The target was a DUF7455 domain-containing protein from Actinomycetes: MTDQVVLEQAPLNSVDRCDRCGAQAYVRATLLSGLHLFFCSHHAKAYAEGLRAQSIHIHDETHRLASE

The starting binder was an antibody Fv: VH: EVKLVESGGGLVKPGGSLKLSCTASGITPDLSLMSWVRQIPEKRLEWVASIIGTALIDYPDSVKGRFTISRDNVRNILYLQMSSLRSEDTALYYCARGSGMDYWGQGTLVTVSS VL: DIVMTQAAFSNPVTLGTSASISCRSTKSLVDDQGNTYLYWYLQKPGQSPQLLIYQLTNRYSGVPDRFSSSGSGTDFTLRISRVEAEDVGVYYCAQGYDINITFGGGTKLEIK

A model of the two together, with the target as the first chain:
């Protein structure tokens, strides 16, 4: 695996913080430049259109949130 | 020690333009949230622009189309280009950094008056 | 926009006693992760705002434990136990739920 592919699959944990609000991140966006942005579930939804337009990859672990 | 210093404020006539700068020191440039917040002394704080990374940019309706936020991550500088200025834009303009706005500069005064 | 409402003044307090500052939002600030996007700032006379509390209950680094914050999804309270002279200033609540950040009008803490 290339370093890019391994990083894009890397799991998120409690040290990964939302770049908008500082809450625990459940989404990582990889931009065309190769840089990453991190979002909580709420702000990932709020920024969804912009992230989809500017990202080459979205790593989404929001399934880990309880379904209620 | 993180320090934010705003500059570029001044007196301008209605319809005019100004470009504000905020220089950050004591921190490595990154993609974190940067914001512009304005205040008329002893009045409400008003958010007027935010940027995450270089491209996730937002404005309230009160300034949308007139203000443009941008950042230079190499020089660690945040900008606010203001155009079509109105008297209600008169305020002290702060830059703020971080997801909770945990760092604030001291502000730069913009006065829009005939 | 979510409107944040505060009274302009708190009840005056005696040094060393407790004060409470209320804030109300027009919309719930709680998301599906259980985060509450409520923030408290203090602006001391002649200074820029400083962060006290983020996400409802978390004290920012260096903020004394005599500051605490609680609330529901729309009604919030900042409590200051053992008020000191250095606590004088204007306290602002803010919501970070929406992309459009909004602040309350500020509550001035007064000492008797």
């Amino acid at each position: 695996m290339t370093d890019q592919v391994v990083l894009e699959q890397a799991p998120l944990n409690s040290v990964d913080r939302c770049d908008r609000c500082g809450a625990q991140a459940y989404v990582r966006a990889t931009l065309l430049s190769g840089l990453h942005l991190f979002f909580c579930s709420h702000h990932a939804k709020a920024y969804a259109e912009g992230l989809r337009a500017q990202s080459i990859h979205i790593h989404d672990e929001t399934h880990r949130l309880a379904s209620e | 020690e993180v320090k934010l210093v705003e500059s570029g404020g001044g007196l301008v006539k209605p319809g005019g333009s100004l470009k504000l700068s905020c220089t950050a020191s004591g921190i490595t440039p990154d993609l974190s949230l940067m914001s512009w917040v304005r205040q008329i002394p002893e009045k409400r704080l008003e958010w007027v622009a935010s940027i995450i990374g270089t491209a996730l940019i937002d404005y309230p309706d009160s300034v949308k189309g007139r203000f443009t936020i941008s950042r230079d991550n190499v020089r660690n500088i945040l900008y606010l280009q203001m155009s079509s200025l109105r008297s209600e834009d008169t305020a002290l303009y702060y830059c703020a950094r971080g997801s909770g706005m945990d760092y604030w500069g001291q502000g730069t005064l913009v006065t829009v008056s005939s | 926009d979510i409107v944040m409402t505060q009274a302009a003044f708190s009840n005056p307090v005696t040094l060393g006693t407790s004060a409470s500052i209320s804030c109300r939002s027009t919309k719930s600030l709680v998301d599906d992760q259980g985060n509450t996007y409520l923030y408290w700032y203090l602006q001391k006379p002649g200074q820029s705002p400083q962060l006290l509390i983020y996400q409802l209950t978390n004290r920012y680094s260096g903020v004394p434990d005599r500051f605490s914050s609680s609330g529901s999804g729309t009604d919030f309270t900042l409590r200051i136990s053992r008020v000191e002279a250095e606590d004088v200033g204007v306290y602002y609540c803010a919501q970070g739920y929406d992309i459009n950040i909004t602040f309350g009008g500020g509550t001035k803490l007064e000492i008797k």

Residues marked HC or LC belong to the antibody's heavy or light chain, each numbered sequentially, and unmarked residues belong to the target. The site comprised a loop around Arg20 and Cys21, a helical stretch from Ser41 to Leu51, and the nonpolar strand residues Leu35, Leu37 and Phe39. All structures and binding outcomes were computed, and none was measured.

## Trial 1: HC S99L, LC Y39Q and LC Y97N

HC Ser99 packed against Cys21, which LC Tyr39 only grazed. LC Tyr97 lay against His42 and hydrogen-bonded to it through the backbone. The variant was predicted to bind far worse. HC Leu99 reached Cys21 and Gly22, but LC Gln39 had no lasting contact, and LC Asn97 kept only the backbone bond. LC Asp31 also left His42, so poorer packing around that histidine may have contributed.

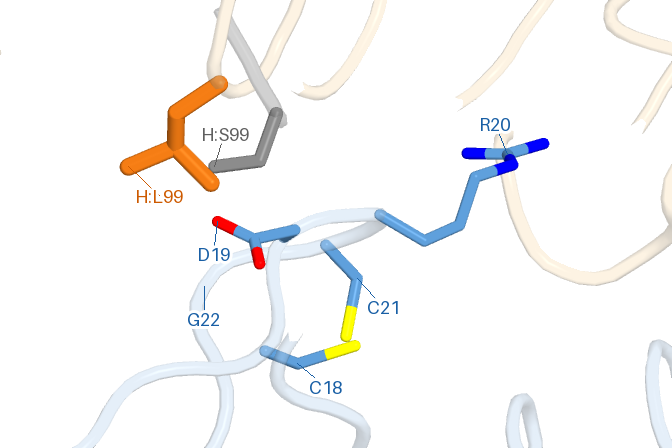
HC S99L beside Cys18 to Gly22, with the old side chain gray, the new one orange and target residues blue. Each close-up shows one of several predicted models, with close polar atoms joined by dashes; only those that persist from model to model count as bonds in the text.

## Trial 2: HC G100Y

HC Gly100, in CDR-H3, had no stable contact with the target. The computed verdict was that tyrosine stabilized binding, and the variant became the parent sequence. The ring packed against Cys21 and Gly22, while HC Ser32 gained contact with Asp19. Covering loop surface that glycine could not reach probably outweighed the packing lost at HC Leu33 and HC Leu56.

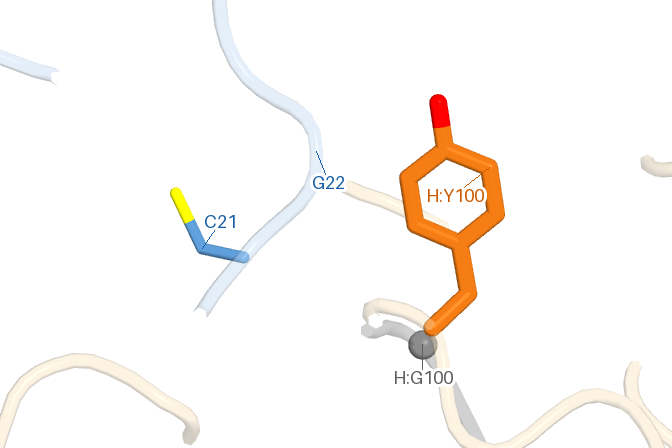
HC G100Y with Cys21 and Gly22.

## Trial 3: HC L33E

HC Leu33, in CDR-H1, shared a backbone-to-backbone hydrogen bond with Asp19. In short, the prediction was much weaker binding. Glutamate formed a salt bridge with Arg20, but the backbone bond disappeared, along with packing on Asp19, Leu37 and Phe39 by other HC residues. The new charge pair apparently could not compensate for unseating this region.

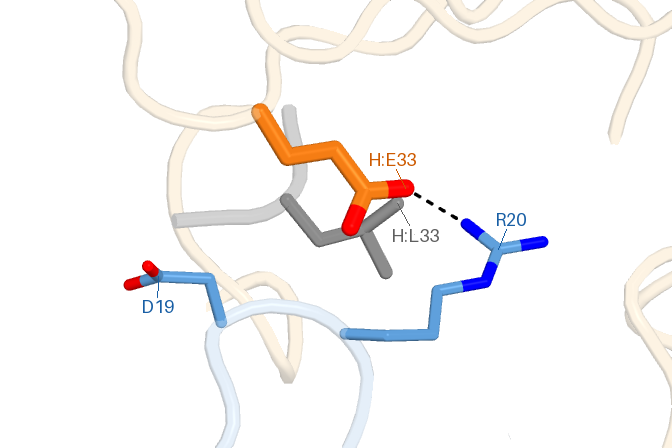
HC L33E with Asp19 and Arg20.

## Trial 4: LC D32E

LC Asp32, in CDR-L1, formed a salt bridge with Lys45. With glutamate, predicted binding persisted essentially unchanged, and the parent sequence was kept. The longer side chain retained the bridge and added hydrogen bonds to Ser41 and the His42 backbone. Either acid evidently suited the lysine, and the extra bonds brought no clear benefit.

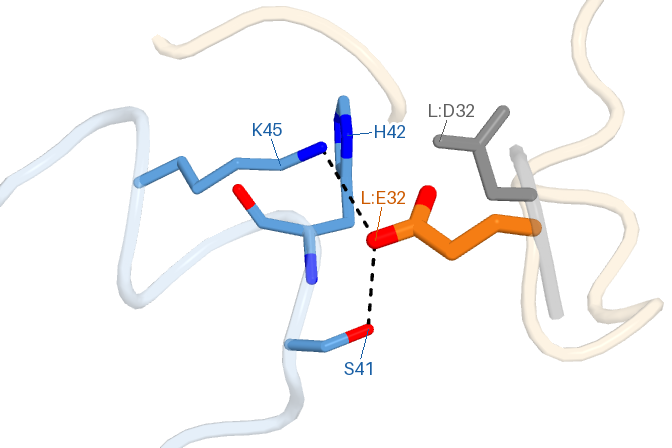
LC D32E with Ser41, His42 and Lys45.

## Trial 5: HC L33E, LC Q33E and LC Y37H

HC Leu33 bonded to the Asp19 backbone. LC Gln33 hydrogen-bonded to Ser41 and packed on Tyr26 and Leu65, while LC Tyr37 touched Cys21, His42 and His43. The combination counted as a loss for modelled binding. HC Glu33 again exchanged the backbone bond for a bridge to Arg20, LC Glu33 lost Tyr26, and LC His37 lost His43. Given trial 3, HC L33E was a plausible cause.

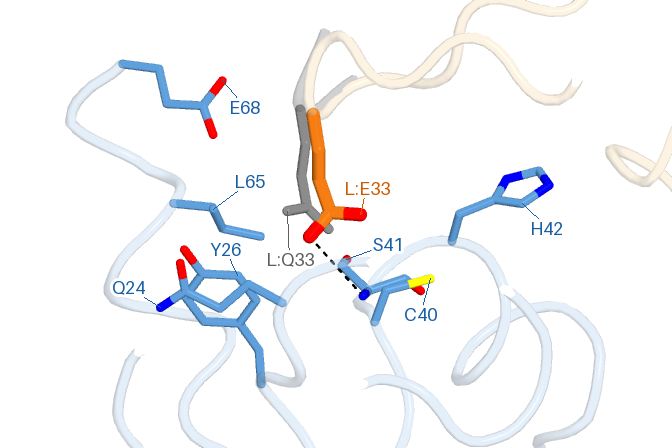
LC Q33E with nearby Tyr26, Ser41 and Leu65.

## Trial 6: LC D32G, LC Y37R and LC I99L

LC Asp32 paired with Lys45, LC Tyr37 touched Cys21, His42 and His43, and LC Ile99 packed on Ala46 and Tyr47. This variant was expected to bind far more weakly. Glycine removed the salt bridge, arginine lost His43, and leucine traded Ala46 for Arg20. Lacking an acidic partner for Lys45 may have been costly, although the three effects could not be separated.

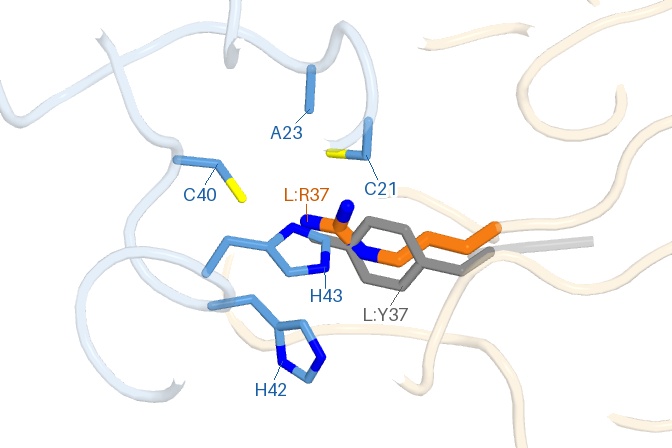
LC Y37R with Cys21, His42 and His43.

## Trial 7: HC D58T, LC N35D and LC Y37F

HC Asp58 and LC Asn35 only brushed Tyr47 and Ala23, respectively, whereas LC Tyr37 packed on Cys21, His42 and His43. The substitutions were judged neutral for predicted binding and were not kept. The first two positions remained marginal, and phenylalanine preserved the tyrosine's packing, suggesting that the hydroxyl was dispensable.

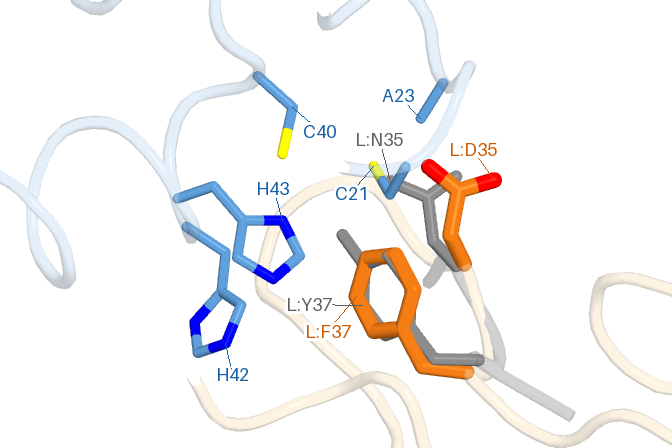
LC Y37F and LC N35D with Cys21, Ala23, His42 and His43.

## Trial 8: LC Y37H

The ring of LC Tyr37, against Cys21, His42 and His43, was now replaced alone. The result was better predicted binding, and the variant became the parent sequence. Histidine touched only Cys21, so its own contacts did not explain the gain. However, HC Ser99 acquired hydrogen bonds to the Cys18 and Asp19 backbone, and LC Gln33 reached Cys40. The smaller ring may have let neighboring loops settle closer.

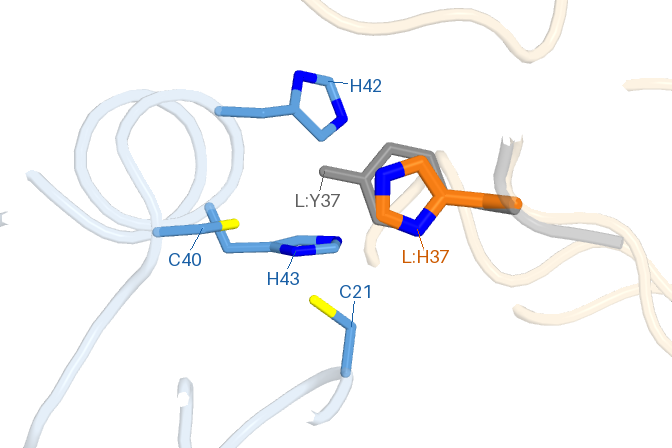
LC Y37H with Cys21, Cys40, His42 and His43.

## Trial 9: HC L33W, HC L56F and HC Y100F

HC Leu33 bonded to the Asp19 backbone, HC Leu56 packed on Phe39, Gly50 and Leu51, and HC Tyr100 covered Cys21 and Gly22. For this variant, computed binding deteriorated sharply. HC Phe56 spread over more of the target, but HC Trp33 gave up the backbone bond and lay on Arg20, while HC Phe100 left Cys21 and Gly22. Either loss could have weakened the hold on the loop.

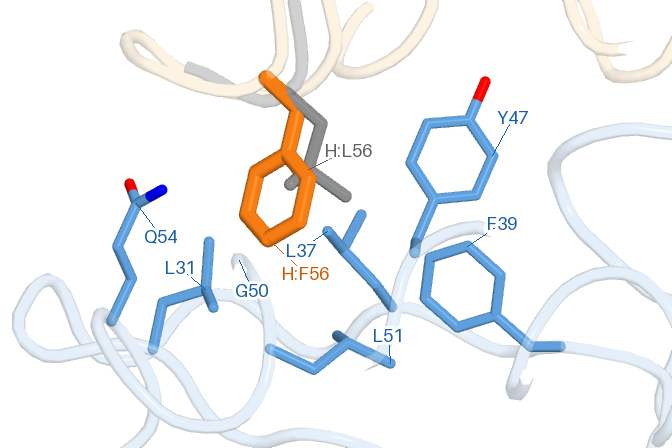
HC L56F with Leu31, Leu37, Tyr47, Gly50, Leu51 and Gln54.

## Trial 10: HC L56F

HC Leu56, the CDR-H2 residue against Phe39, Gly50 and Leu51, was next changed by itself. The substitution proved neutral in the prediction and was not adopted. Phenylalanine gained Leu37, Tyr47 and Gln54 but lost Phe39, and HC Ala55 lost its backbone bond to Gln54. This largely nonpolar patch seemed to tolerate a ring, which pointed to the other two substitutions as the trouble in trial 9.

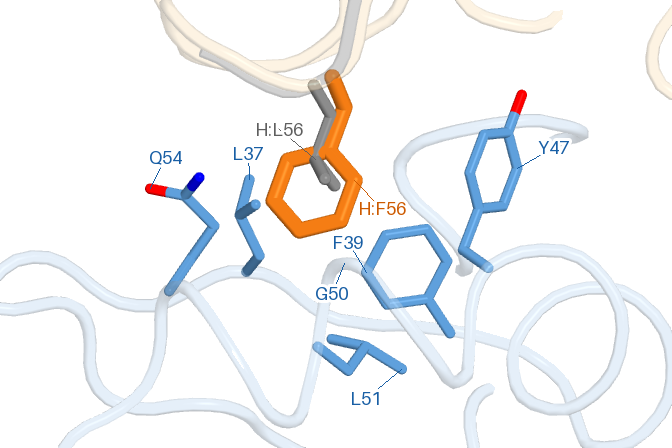
HC L56F with Leu37, Phe39, Tyr47, Gly50, Leu51 and Gln54.

## Trial 11: HC L33H

Histidine replaced HC Leu33, the backbone partner of Asp19. The variant was predicted to bind much more poorly. Histidine bonded to the Asp19 backbone and packed on Arg20, but the original backbone pairing was lost. HC Leu31 left Leu35 and Leu37, and HC Asp30 approached the like-charged Asp19. As with glutamate and tryptophan, engaging Arg20 appeared to displace CDR-H1.

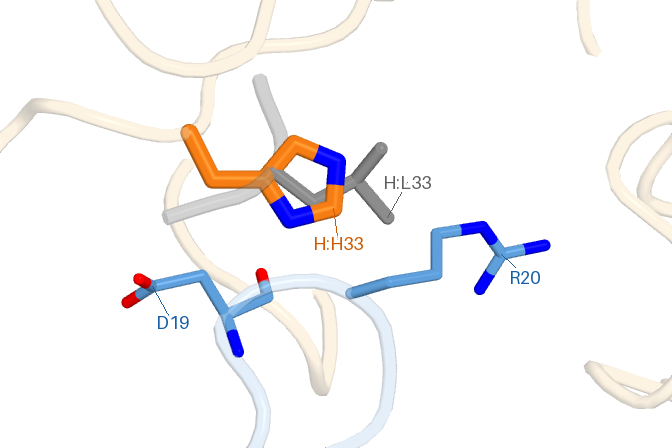
HC L33H with Asp19 and Arg20.

## Trial 12: HC I52T

HC Ile52, in CDR-H2, packed on Arg20, Phe39 and Tyr47. Threonine was computed to be strongly destabilizing for binding. It lost all of these partners and touched only Asp19. The smaller, more polar side chain probably could not fill the space between the target's loop and its aromatic residues.

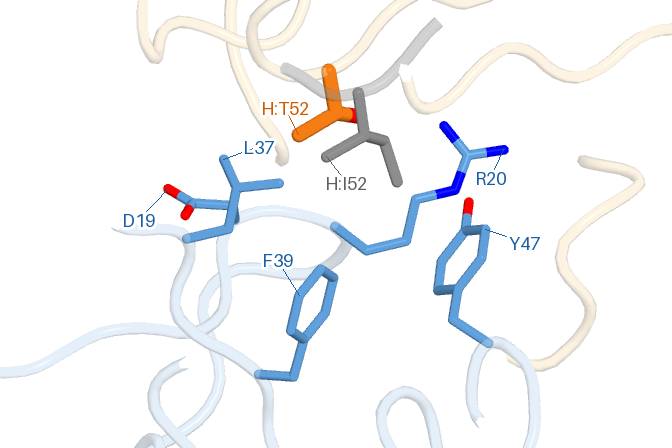
HC I52T with Asp19, Arg20, Phe39 and Tyr47.

## Trial 13: HC L56S, LC G96A and LC I99V

HC Leu56 covered Phe39, Gly50 and Leu51. In CDR-L3, the LC Gly96 backbone bonded to Arg20 and His43, and LC Ile99 packed on Ala46 and Tyr47. The prediction, briefly, was far weaker binding. Serine exchanged its predecessor's packing for a hydrogen bond to Gln54, alanine lost Arg20, and valine lost Ala46. New bonds to Gln54 seemingly could not offset these combined losses.

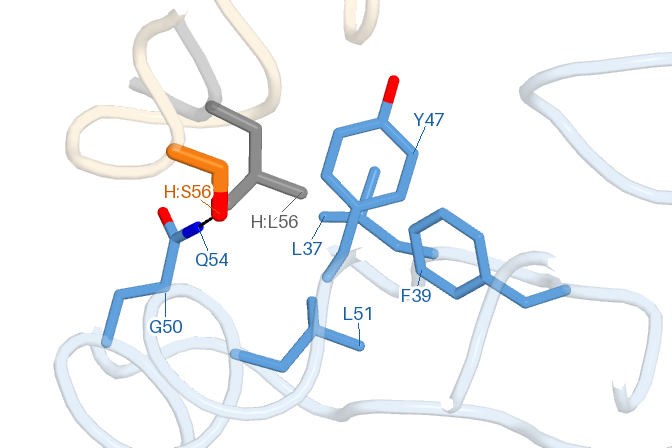
HC L56S with Phe39, Gly50, Leu51 and Gln54.

## Trial 14: LC I99F

LC Ile99 rested on the helix at Ala46 and Tyr47. With phenylalanine, modelled binding declined. The ring kept Tyr47 but lost Ala46, and HC Leu56 slipped off Leu51. A flat, bulky ring probably fitted this helix surface less well than the branched isoleucine.

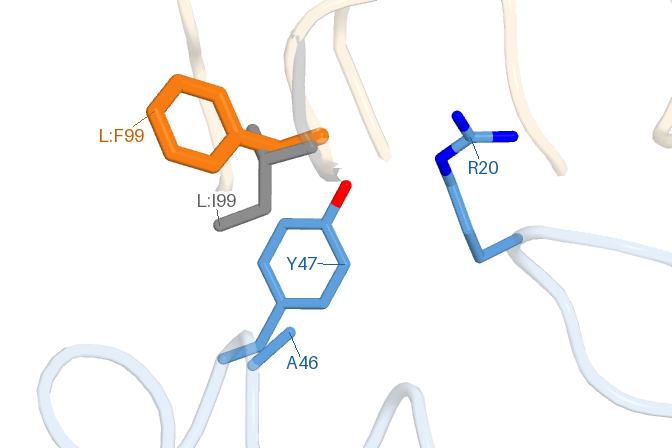
LC I99F with Arg20, Ala46 and Tyr47.

## Trial 15: HC L56V

Valine took the place of HC Leu56 and its contacts with Phe39, Gly50 and Leu51. This was a setback for predicted binding. Valine touched only Tyr47, and CDR-H1 lost contacts with Asp19 and Leu37. Although nonpolar, it was probably too short to span the patch that leucine and phenylalanine had covered.

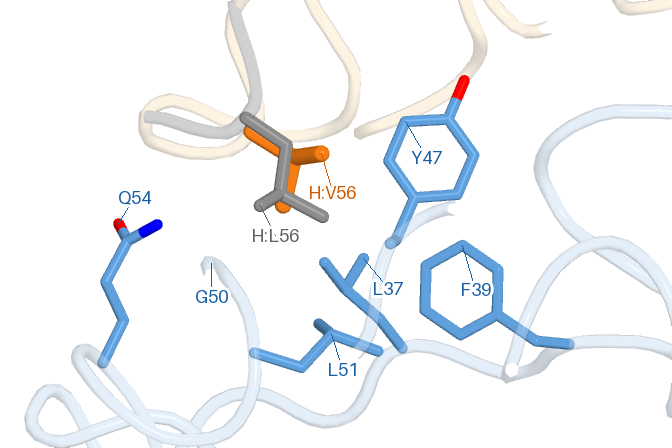
HC L56V with Phe39, Tyr47, Gly50 and Leu51.

## Trial 16: HC T54D, HC L56I and HC S99P

HC Thr54 had no persistent target contact, and HC Leu56 packed on Phe39, Gly50 and Leu51. HC Ser99 touched Cys21 and bonded to the Cys18 and Asp19 backbone. The variant was predicted to bind better and became the parent sequence. HC Asp54 hydrogen-bonded to Ser33 and touched Leu35, while HC Ile56 packed on Tyr47, Leu51 and Gln54. HC Pro99 gave up serine's bonds but covered Cys21 and Gly22. The wider footprint or a stiffer CDR-H3 may have helped, but no substitution could be credited individually.

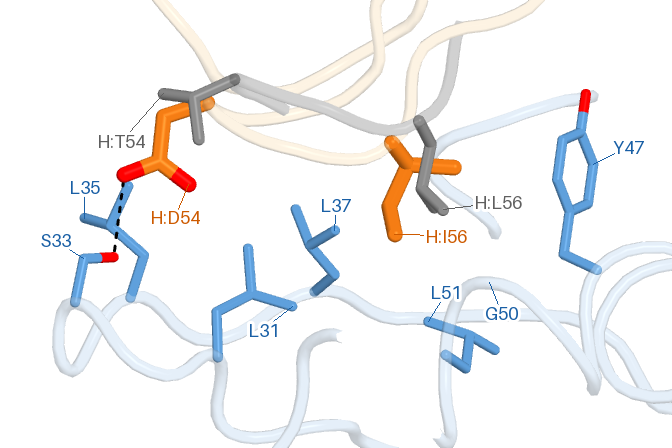
HC L56I and HC T54D with Ser33, Leu35, Tyr47 and Leu51.

## The final design

The best design carried HC T54D, HC L56I, HC S99P, HC G100Y and LC Y37H. Its interface was modelled with confidence, and it was predicted to bind far better than the starting antibody.

Its sequence was: VH: EVKLVESGGGLVKPGGSLKLSCTASGITPDLSLMSWVRQIPEKRLEWVASIIGDAIIDYPDSVKGRFTISRDNVRNILYLQMSSLRSEDTALYYCARGPYMDYWGQGTLVTVSS VL: DIVMTQAAFSNPVTLGTSASISCRSTKSLVDDQGNTHLYWYLQKPGQSPQLLIYQLTNRYSGVPDRFSSSGSGTDFTLRISRVEAEDVGVYYCAQGYDINITFGGGTKLEIK

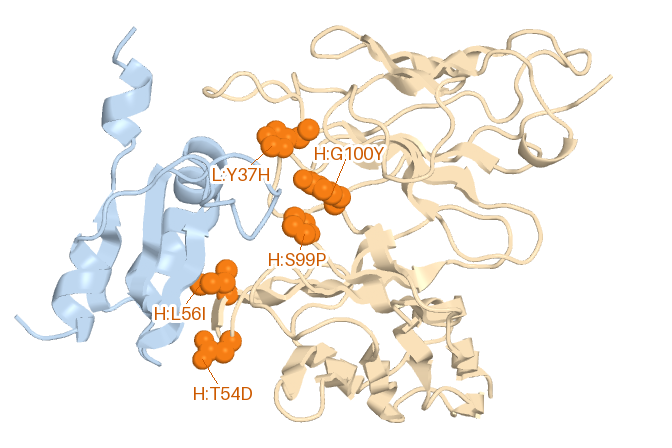
The final complex, with the target pale blue, the binder pale orange and side chains that differ from the start as orange spheres.

Overall, the predictions favored close coverage of the target's loop from Asp19 to Gly22, with tyrosine at HC 100, histidine at LC 37 and leucine at HC 33, whose backbone paired with Asp19. On the nonpolar surface from Leu37 to Leu51, they favored isoleucine at HC 52 and LC 99, and a hydrophobic side chain at least as large as leucine at HC 56. Aspartate at HC 54 and proline at HC 99 were supported only in combination with HC Ile56. The best design also retained an acid at LC 32 facing Lys45, and CDR-L3 backbone bonds to Arg20, His42 and His43.

The predictions disfavored charged or aromatic residues at HC 33, smaller side chains at HC 52 or HC 56, and phenylalanine at LC 99. A new salt bridge or hydrogen bond generally did not repay the loss of existing packing.